Student: This site on an HMA domain-containing protein from Bacteroidota mixes acidic and basic side chains with a few nonpolar ones. How does an antibody Fv satisfy such a surface?

Target: MKRLILIMLICITNLAFGQINNKKIETVKIQTSAICDMCEDLIVQQNLAFEKGVRYAEMDLKTGVLTVNYRKDKTSVSHLRSLISSLGYRADSVKADSLAYENLHFCCKKPFEDEK

Starting Fv: VH: QVQLQQSDAELVKPGASVKISCKASGYDFEDKDMHWVKQKPEQGLEWIGYIIIFDGETKYNEKFKGKATLTADKSSSTAYMQLNSLTSEDSAVYFCKMNSLDYWGQGTTLTVSS VL: DIVMTQSQKFMSTSLGNRVSVTCKASQNVGSFLAWFQQKPGQSPKTLIYSASSRYSGVPDRFTGSGSGTDFTLTINNVQSEDLAEYFCQQRQSDPYTFGGGTKLEIK

Computed backbone of the complex, before any changes:
Amino acid sequence: MKRLILIMLICITNLAFGQINNKKIETVKIQTSAICDMCEDLIVQQNLAFEKGVRYAEMDLKTGVLTVNYRKDKTSVSHLRSLISSLGYRADSVKADSLAYENLHFCCKKPFEDEK
Amino acid sequence: QVQLQQSDAELVKPGASVKISCKASGYDFEDKDMHWVKQKPEQGLEWIGYIIIFDGETKYNEKFKGKATLTADKSSSTAYMQLNSLTSEDSAVYFCKMNSLDYWGQGTTLTVSS
Amino acid sequence: DIVMTQSQKFMSTSLGNRVSVTCKASQNVGSFLAWFQQKPGQSPKTLIYSASSRYSGVPDRFTGSGSGTDFTLTINNVQSEDLAEYFCQQRQSDPYTFGGGTKLEIK
């Protein structure tokens, strides 16, 4: 009984966060099909950097993993994945838009990859 | 077009204060952070700190706590850095820089001279 | 604070050569390292972020490599417009410290 009261008291002290004027920021990693500098330029420099609520985005071209830091009150991981798909790239389980993929520069396409 | 336009060069006496401005255009000012960087002539760069525009939260390099104060005015899309108790060691070029893209202000030269 | 050391303050080379600018961190920064170019009288310009990712518009003769504590910016086929000072910056933890810079001179 006393240990349960102590645990609940610790949880109560953590609930004080609700009084902070805080717009939630979140960092997400999204696996993409990006493979070259032109992919990074299109996804990050031309699009995500100007996307509403995106504070920053960085791509690891070795893995195709995109790191996005964003405001949760302005956008969502679901929206970010859809944006990346609309540019012609896979984003986690979201397949690339077929028309956008076909319009990519050839260095952005995997010759033997069966993923769209 | 993203542009960061800084205020003009300043010549000030030791002990004074100065407020350097950085007016942003071409992006959603509230969505980004603003960093400030010091560069002394013939020397390297020093990171001063940043301000998170949407909530006003600041982070400072410990060397600049008490020296620099970072603020922003969302309505004018302008970030500010105030430098207090100026000495000759504060003579430098100061840059503002957006956190997510490679956009720098043009620099503001501060000369502290008696 | 994480100290970033660029042991070469000056480097001199000829057009078309390859040069390597090194940067050493006093502790592990993972891949959170950027390289900047600064030409005389100009603001710095990002060349490389995340240790090896080339920024938009940067020629492919600039390559970044390394992780942890040892990092290299390699400039292949040096051009006359590469006359500049080159800085590394760690972005792992604040304060986000810079290296002291390496001035590249072209004979």

Tutor: It must repay the water it displaces with suitable contacts. All structures and binding outcomes here come from computation rather than measurement. Numbering runs sequentially along each chain, and residues without a VH or VL label are the target's. The best design so far serves as the template.

Student: The first candidate is VH Lys32Ala/Asn99Trp. VH Lys32 hydrogen-bonds to the Ala49 and Val54 backbone and rests against Arg55, whose backbone bonds to VH Asn99. What happens?

Tutor: Computed binding goes down sharply, and no reliable pose emerges. Losing those backbone bonds or adding tryptophan's bulk could be responsible.

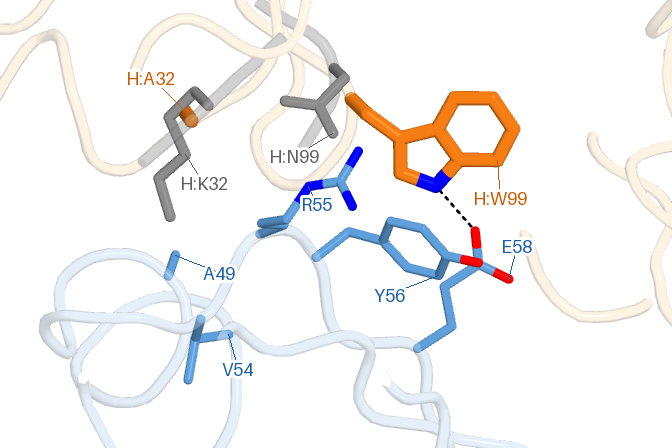
VH Lys32Ala/Asn99Trp near Ala49, Val54 and Arg55, with old side chains gray, new ones orange and target residues blue. These views use one predicted model apiece and draw its polar contacts as dashes; some don't hold up in repeat predictions, and the text doesn't count them.

Student: And VH Glu30Asp/Phe54Tyr? The glutamate grazes Arg71, while the phenylalanine lies against Ile25 and Arg71.

Tutor: It is predicted to bind far worse, with its placement uncertain. Both mutations are conservative, but a shorter acid or an added hydroxyl may fit poorly here.

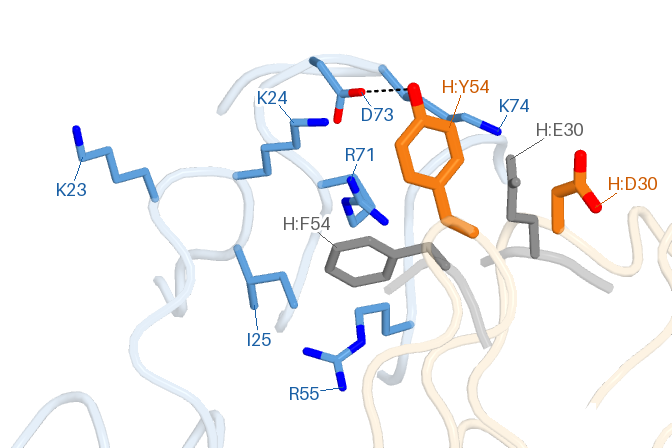
VH Glu30Asp/Phe54Tyr near Ile25 and Arg71.

Student: What about VH Tyr50Leu with VL Phe32Ser? Neither aromatic residue touches the target consistently.

Tutor: This is predicted to be beneficial and becomes the template. The replacements make no steady contact either. VL Ser56 gains packing against Asp41, and VL Tyr55 loses its hydrogen bond to Gln45. The contacts don't clearly explain the gain.

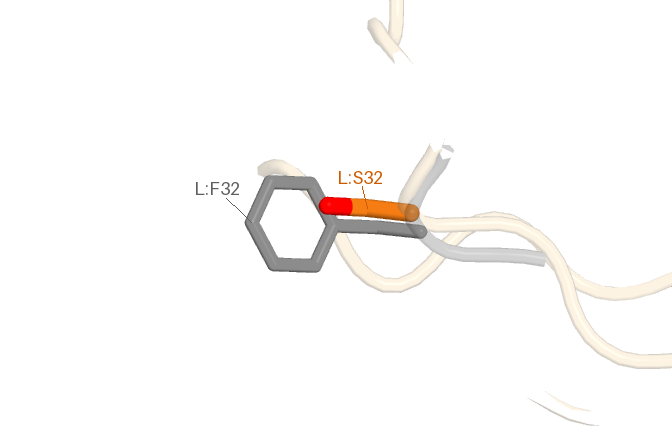
VL Phe32Ser, with no target residue close enough to draw.

Student: In VH Tyr27Gly/Asp31Arg, the tyrosine sits against Phe50, and the aspartate bonds to the Gly53 backbone and pairs with Arg71.

Tutor: The prediction is strongly deleterious, with no dependable pose. Glycine removes the ring, and arginine probably faces repulsion from Arg71.

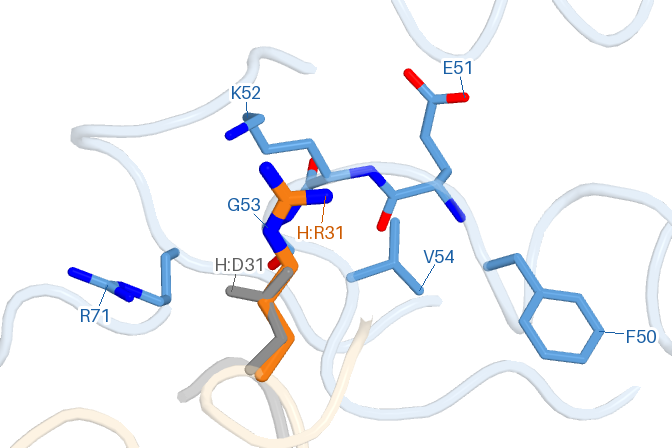
VH Asp31Arg laid onto the earlier pose, near Gly53 and Arg71.

Student: How does VL Tyr55Ile/Tyr96Phe fare? VL Tyr55 leans on Gln45, and VL Tyr96 has no consistent target contact.

Tutor: Computed binding goes up, so both mutations carry forward. The isoleucine only brushes Gln45, the phenylalanine makes no steady contact, and VL Ser50 picks up a hydrogen bond to Glu58. That bond may help, but neither mutation can be credited alone.

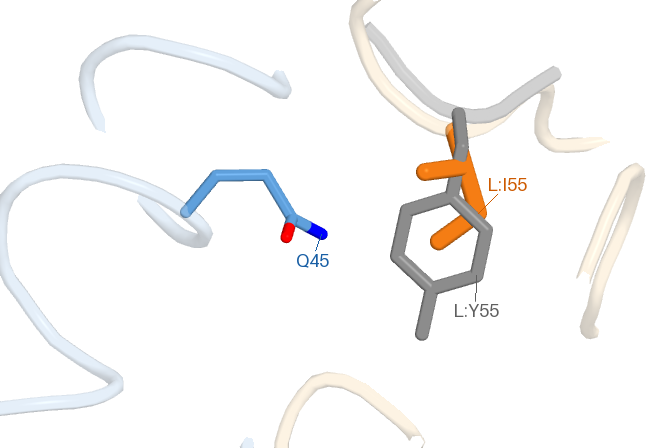
VL Tyr55Ile beside Gln45.

Student: Take VH Asp28Ser/Lys32Tyr. The aspartate now just skims Lys52, and the lysine still holds the Ala49 and Val54 backbone.

Tutor: It is predicted to bind much worse. Serine has no stable contact. Tyrosine keeps Ala49 and Arg55 but loses Val54, and VH Asp31 releases Gly53 and Arg71. The ring may disturb the surrounding loop.

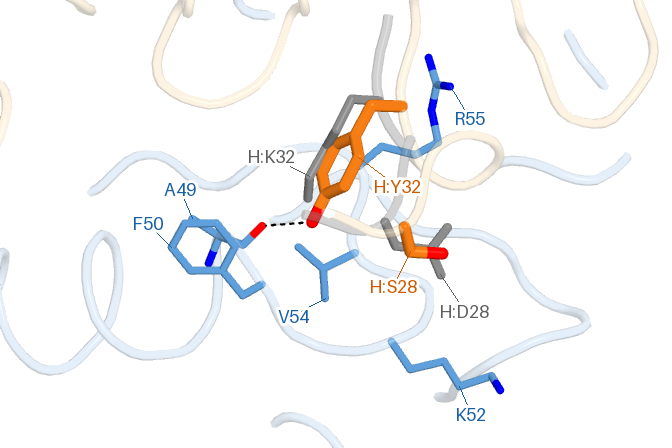
VH Asp28Ser/Lys32Tyr near Ala49, Lys52, Val54 and Arg55.

Student: VH Lys32Arg/Ile52Val changes that same backbone-binding lysine, plus an isoleucine lightly touching Asn22 and Arg55.

Tutor: Computed binding falls steeply. Arginine bonds to the backbone of Leu48, Ala49 and Val54, and valine grazes only Arg55. However, VH Asp31 loses its Arg71 salt bridge and VL Ser50 its Glu58 bond. A larger cation may gain local bonds at its neighbors' expense.

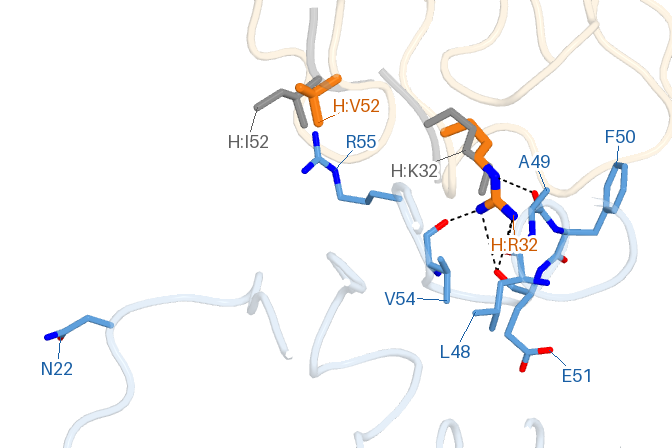
VH Lys32Arg/Ile52Val near Leu48, Ala49, Val54 and Arg55.

Student: What about VH Ile52Val/Leu101Glu? Beyond the isoleucine's light contacts, the leucine nestles against Gln45, Ala49 and Phe50.

Tutor: This is predicted to be highly deleterious. Valine again brushes Arg55, while glutamate lands near Glu58, probably trading nonpolar packing for repulsion.

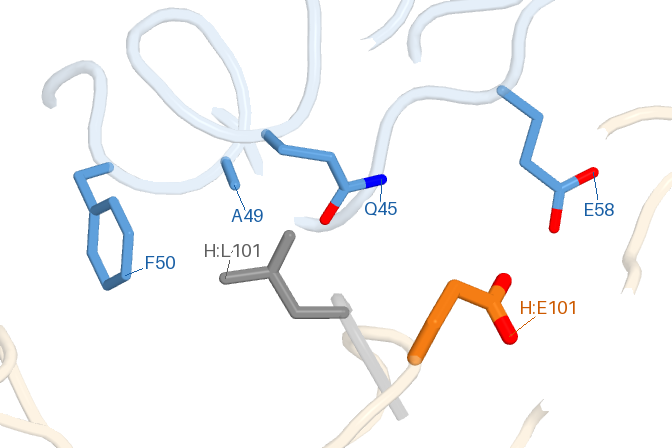
VH Leu101Glu near Gln45, Ala49, Phe50 and Glu58.

Student: VH Asp33Ser/Leu101Val alters that packed leucine and an aspartate salt-bridged to Arg55.

Tutor: Predicted binding is far worse, and the pose is unresolved. Serine cannot supply the charge, and valine may be too short to reach Phe50.

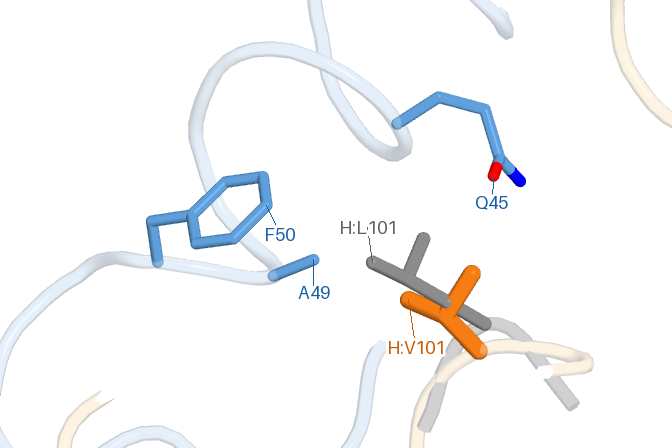
VH Leu101Val laid onto the earlier pose, near Gln45, Ala49 and Phe50.

Student: And VH Leu101Ile with VL Tyr49Met? The leucine covers that same patch. The tyrosine packs against Glu40 and Glu58 and hydrogen-bonds to Glu40 and the Met59 backbone.

Tutor: Computed binding goes down. Isoleucine retains Gln45 and Ala49 but misses Phe50, and methionine has no lasting contact. Both leucine's shape and tyrosine's hydroxyl plausibly matter.

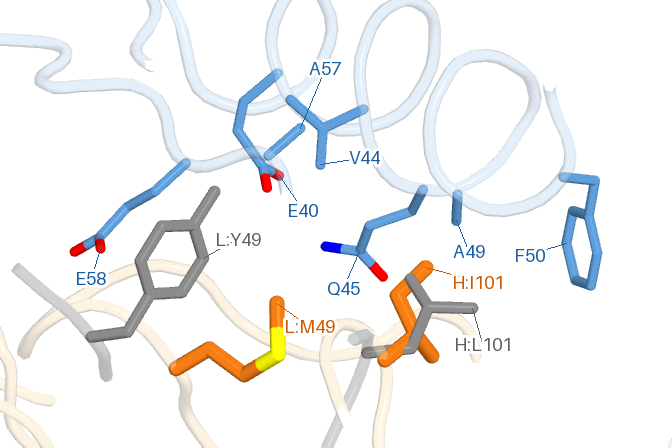
VH Leu101Ile with VL Tyr49Met near Glu40, Gln45, Ala49, Phe50 and Glu58.

Student: In VH Phe54Arg/Ser100Ala, the phenylalanine contacts Lys24, Ile25 and Arg71, and the serine touches Tyr56.

Tutor: The pair is predicted to bind much worse and yields no trustworthy pose. A cation between Lys24 and Arg71 seems unfavorable, though the lost serine hydroxyl could contribute.

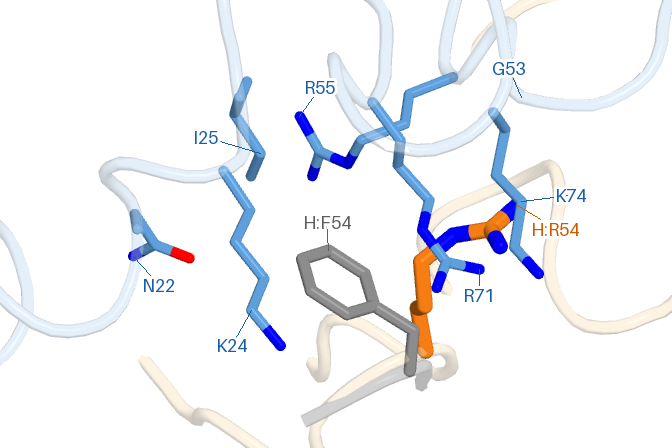
VH Phe54Arg laid onto the earlier pose, near Lys24, Ile25 and Arg71.

Student: How about VH Ser100Arg with VL Ser53Lys? The former serine meets Tyr56, and the latter bonds to the Met59 backbone.

Tutor: It is predicted to be deleterious. Both replacements keep those contacts and form salt bridges with Glu58, and VL Ser56 gains packing on Gln45. But VL Arg54 loses its Asp37 bridge, VL Tyr49 leaves Glu58, and VH Lys32 leaves Arg55. The new pairs apparently fail to repay that rearrangement.

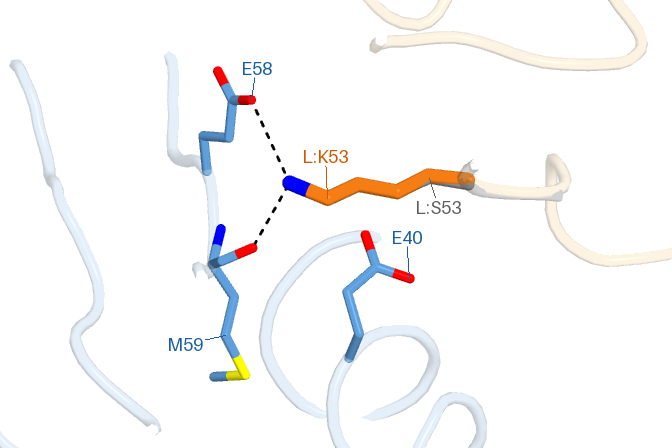
VL Ser53Lys near Glu58 and Met59, with the old binder laid onto the new pose.

Student: VH Tyr27Leu/Asp33Lys replaces the ring against Phe50 and the acid paired with Arg55.

Tutor: Computed binding drops heavily, leaving no credible pose. Lysine probably repels Arg55, and leucine may fit Phe50 less well.

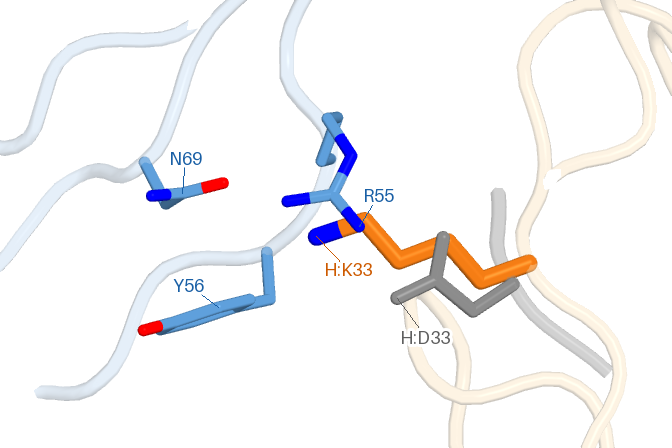
VH Asp33Lys laid onto the earlier pose, near Arg55 and Tyr56.

Student: VH Glu30Asp/Phe54Tyr returns on the present template, where the glutamate forms a salt bridge with Arg71 and the ring contacts Lys24, Ile25 and Arg71.

Tutor: Again it is predicted to bind far worse. Tyrosine preserves the ring's contacts and VH Ser100 gains a bond to the Ala49 backbone, but aspartate scarcely reaches Arg71. The missing bridge may explain part of the loss.

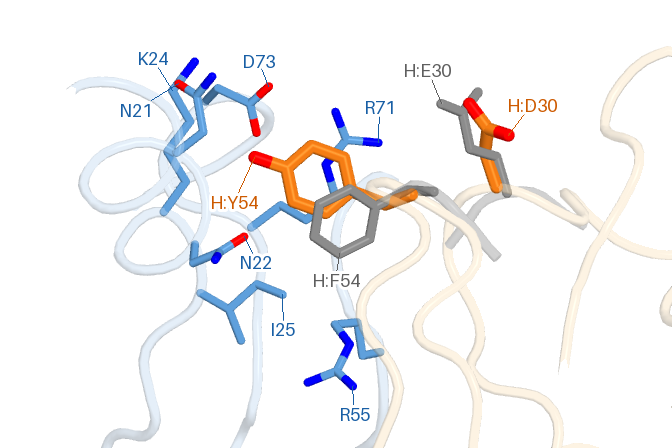
VH Glu30Asp/Phe54Tyr near Lys24, Ile25 and Arg71.

Student: And VH Asp33Glu/Phe54Tyr, changing the Arg55 partner along with that same ring?

Tutor: The prediction is severely deleterious, without a settled pose. The longer acid may misalign with Arg55. Tyrosine is also suspect, since every candidate containing it fares badly, though it never appears alone.

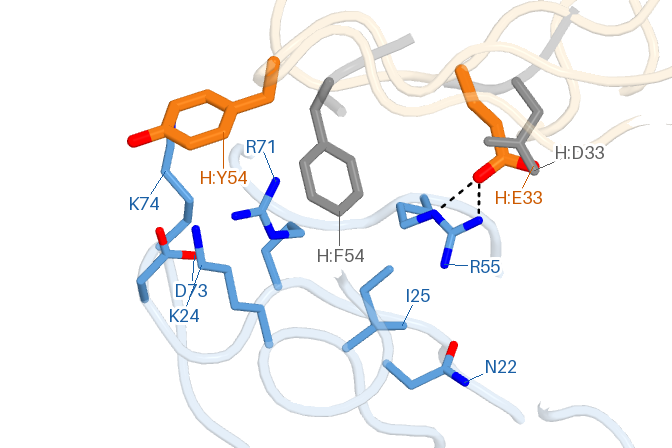
VH Asp33Glu/Phe54Tyr near Lys24, Ile25, Arg55 and Arg71.

Student: Consider VH Asp31Ile with VL Ser50Pro. The aspartate engages Gly53 and Arg71, and the serine bonds to Glu58.

Tutor: Computed binding goes far down, and the placement is unreliable. Neither new side chain can hydrogen-bond, and proline may also distort its loop.

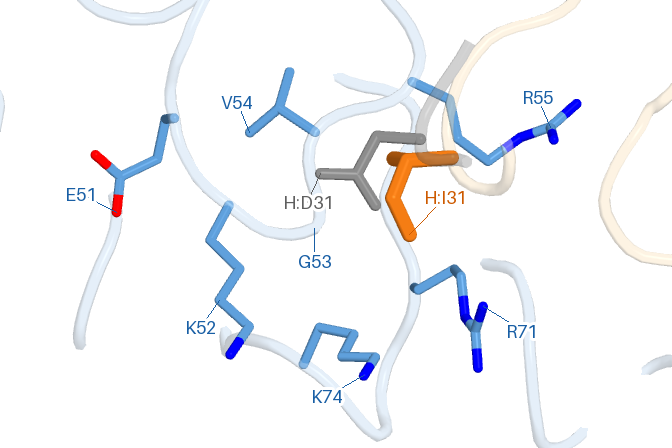
VH Asp31Ile near Gly53 and Arg71.

Student: What of VH Asp28Leu with VL Ser53Asn? The aspartate hardly touches Lys52, and the serine bonds to the Met59 backbone.

Tutor: It is predicted to bind better and becomes the template. Leucine packs against Lys52, perhaps using the lysine's hydrocarbon stem, while asparagine keeps the Met59 bond. Their contributions cannot be separated.

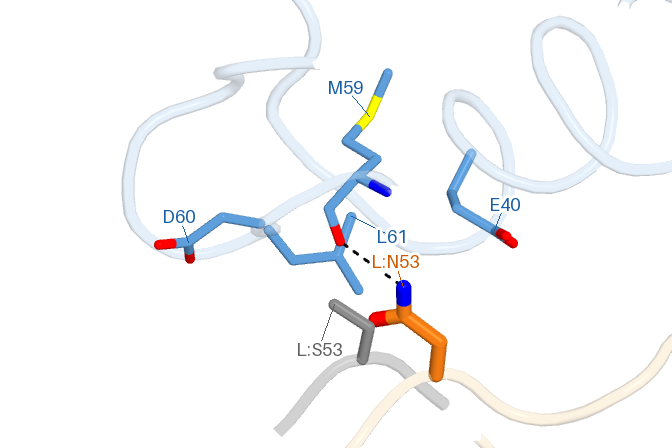
VL Ser53Asn near Glu40, Met59 and Leu61.

Student: VH Tyr27Gly/Phe54Trp changes the ring on Phe50 and the ring on Lys24, Ile25 and Arg71.

Tutor: Predicted binding is much worse. Tryptophan keeps the phenylalanine's contacts, but glycine makes no steady contact, and VH Val2 also loses Phe50. Uncovering Phe50 is a likely cost.

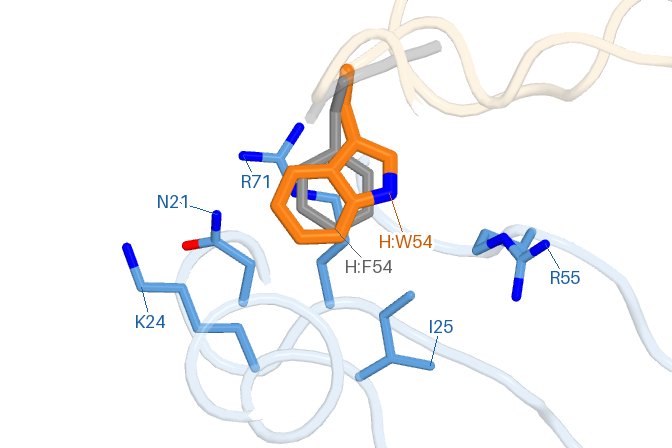
VH Phe54Trp near Lys24, Ile25 and Arg71.

Student: Which design is best overall?

Tutor: The one carrying VH Asp28Leu/Tyr50Leu and VL Phe32Ser/Ser53Asn/Tyr55Ile/Tyr96Phe. It is predicted to bind far better than the start, with a confidently modelled interface.

Final Fv: VH: QVQLQQSDAELVKPGASVKISCKASGYLFEDKDMHWVKQKPEQGLEWIGLIIIFDGETKYNEKFKGKATLTADKSSSTAYMQLNSLTSEDSAVYFCKMNSLDYWGQGTTLTVSS VL: DIVMTQSQKFMSTSLGNRVSVTCKASQNVGSSLAWFQQKPGQSPKTLIYSASNRISGVPDRFTGSGSGTDFTLTINNVQSEDLAEYFCQQRQSDPFTFGGGTKLEIK

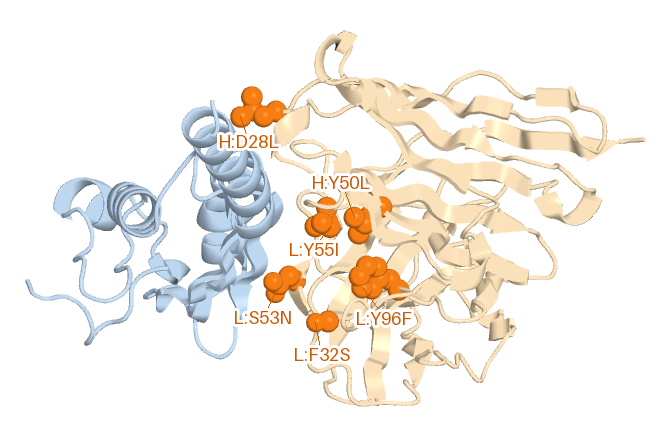
The final complex, with the target pale blue, the binder pale orange and side chains that differ from the start as orange spheres.

Student: So what does this target want?

Tutor: Mutations come in pairs, so individual preferences are inferred. The predictions favor acids of the right length facing the arginines: VH Glu30 and Asp31 for Arg71, and VH Asp33 for Arg55. They favor VH Lys32 and Asn99 as hydrogen-bond partners for the target's backbone, with small VH Ser100 against Tyr56. Nonpolar packing comes from VH Val2, Tyr27 and Leu101 around Phe50, VH Phe54 at Ile25, and VH Leu28 at Lys52.

On the acidic side, they favor hydroxyls from VL Tyr49, Ser50 and Ser56 for Glu40, Glu58 and Asp41, respectively. VL Arg54 pairs with Asp37, and a neutral polar residue at VL 53 bonds to the Met59 backbone.

The predicted gains come from changing lightly engaged or noncontacting positions while preserving this core. The predictions argue against putting like charges together, uncovering Phe50, resizing core side chains even conservatively, and adding salt bridges that displace existing contacts.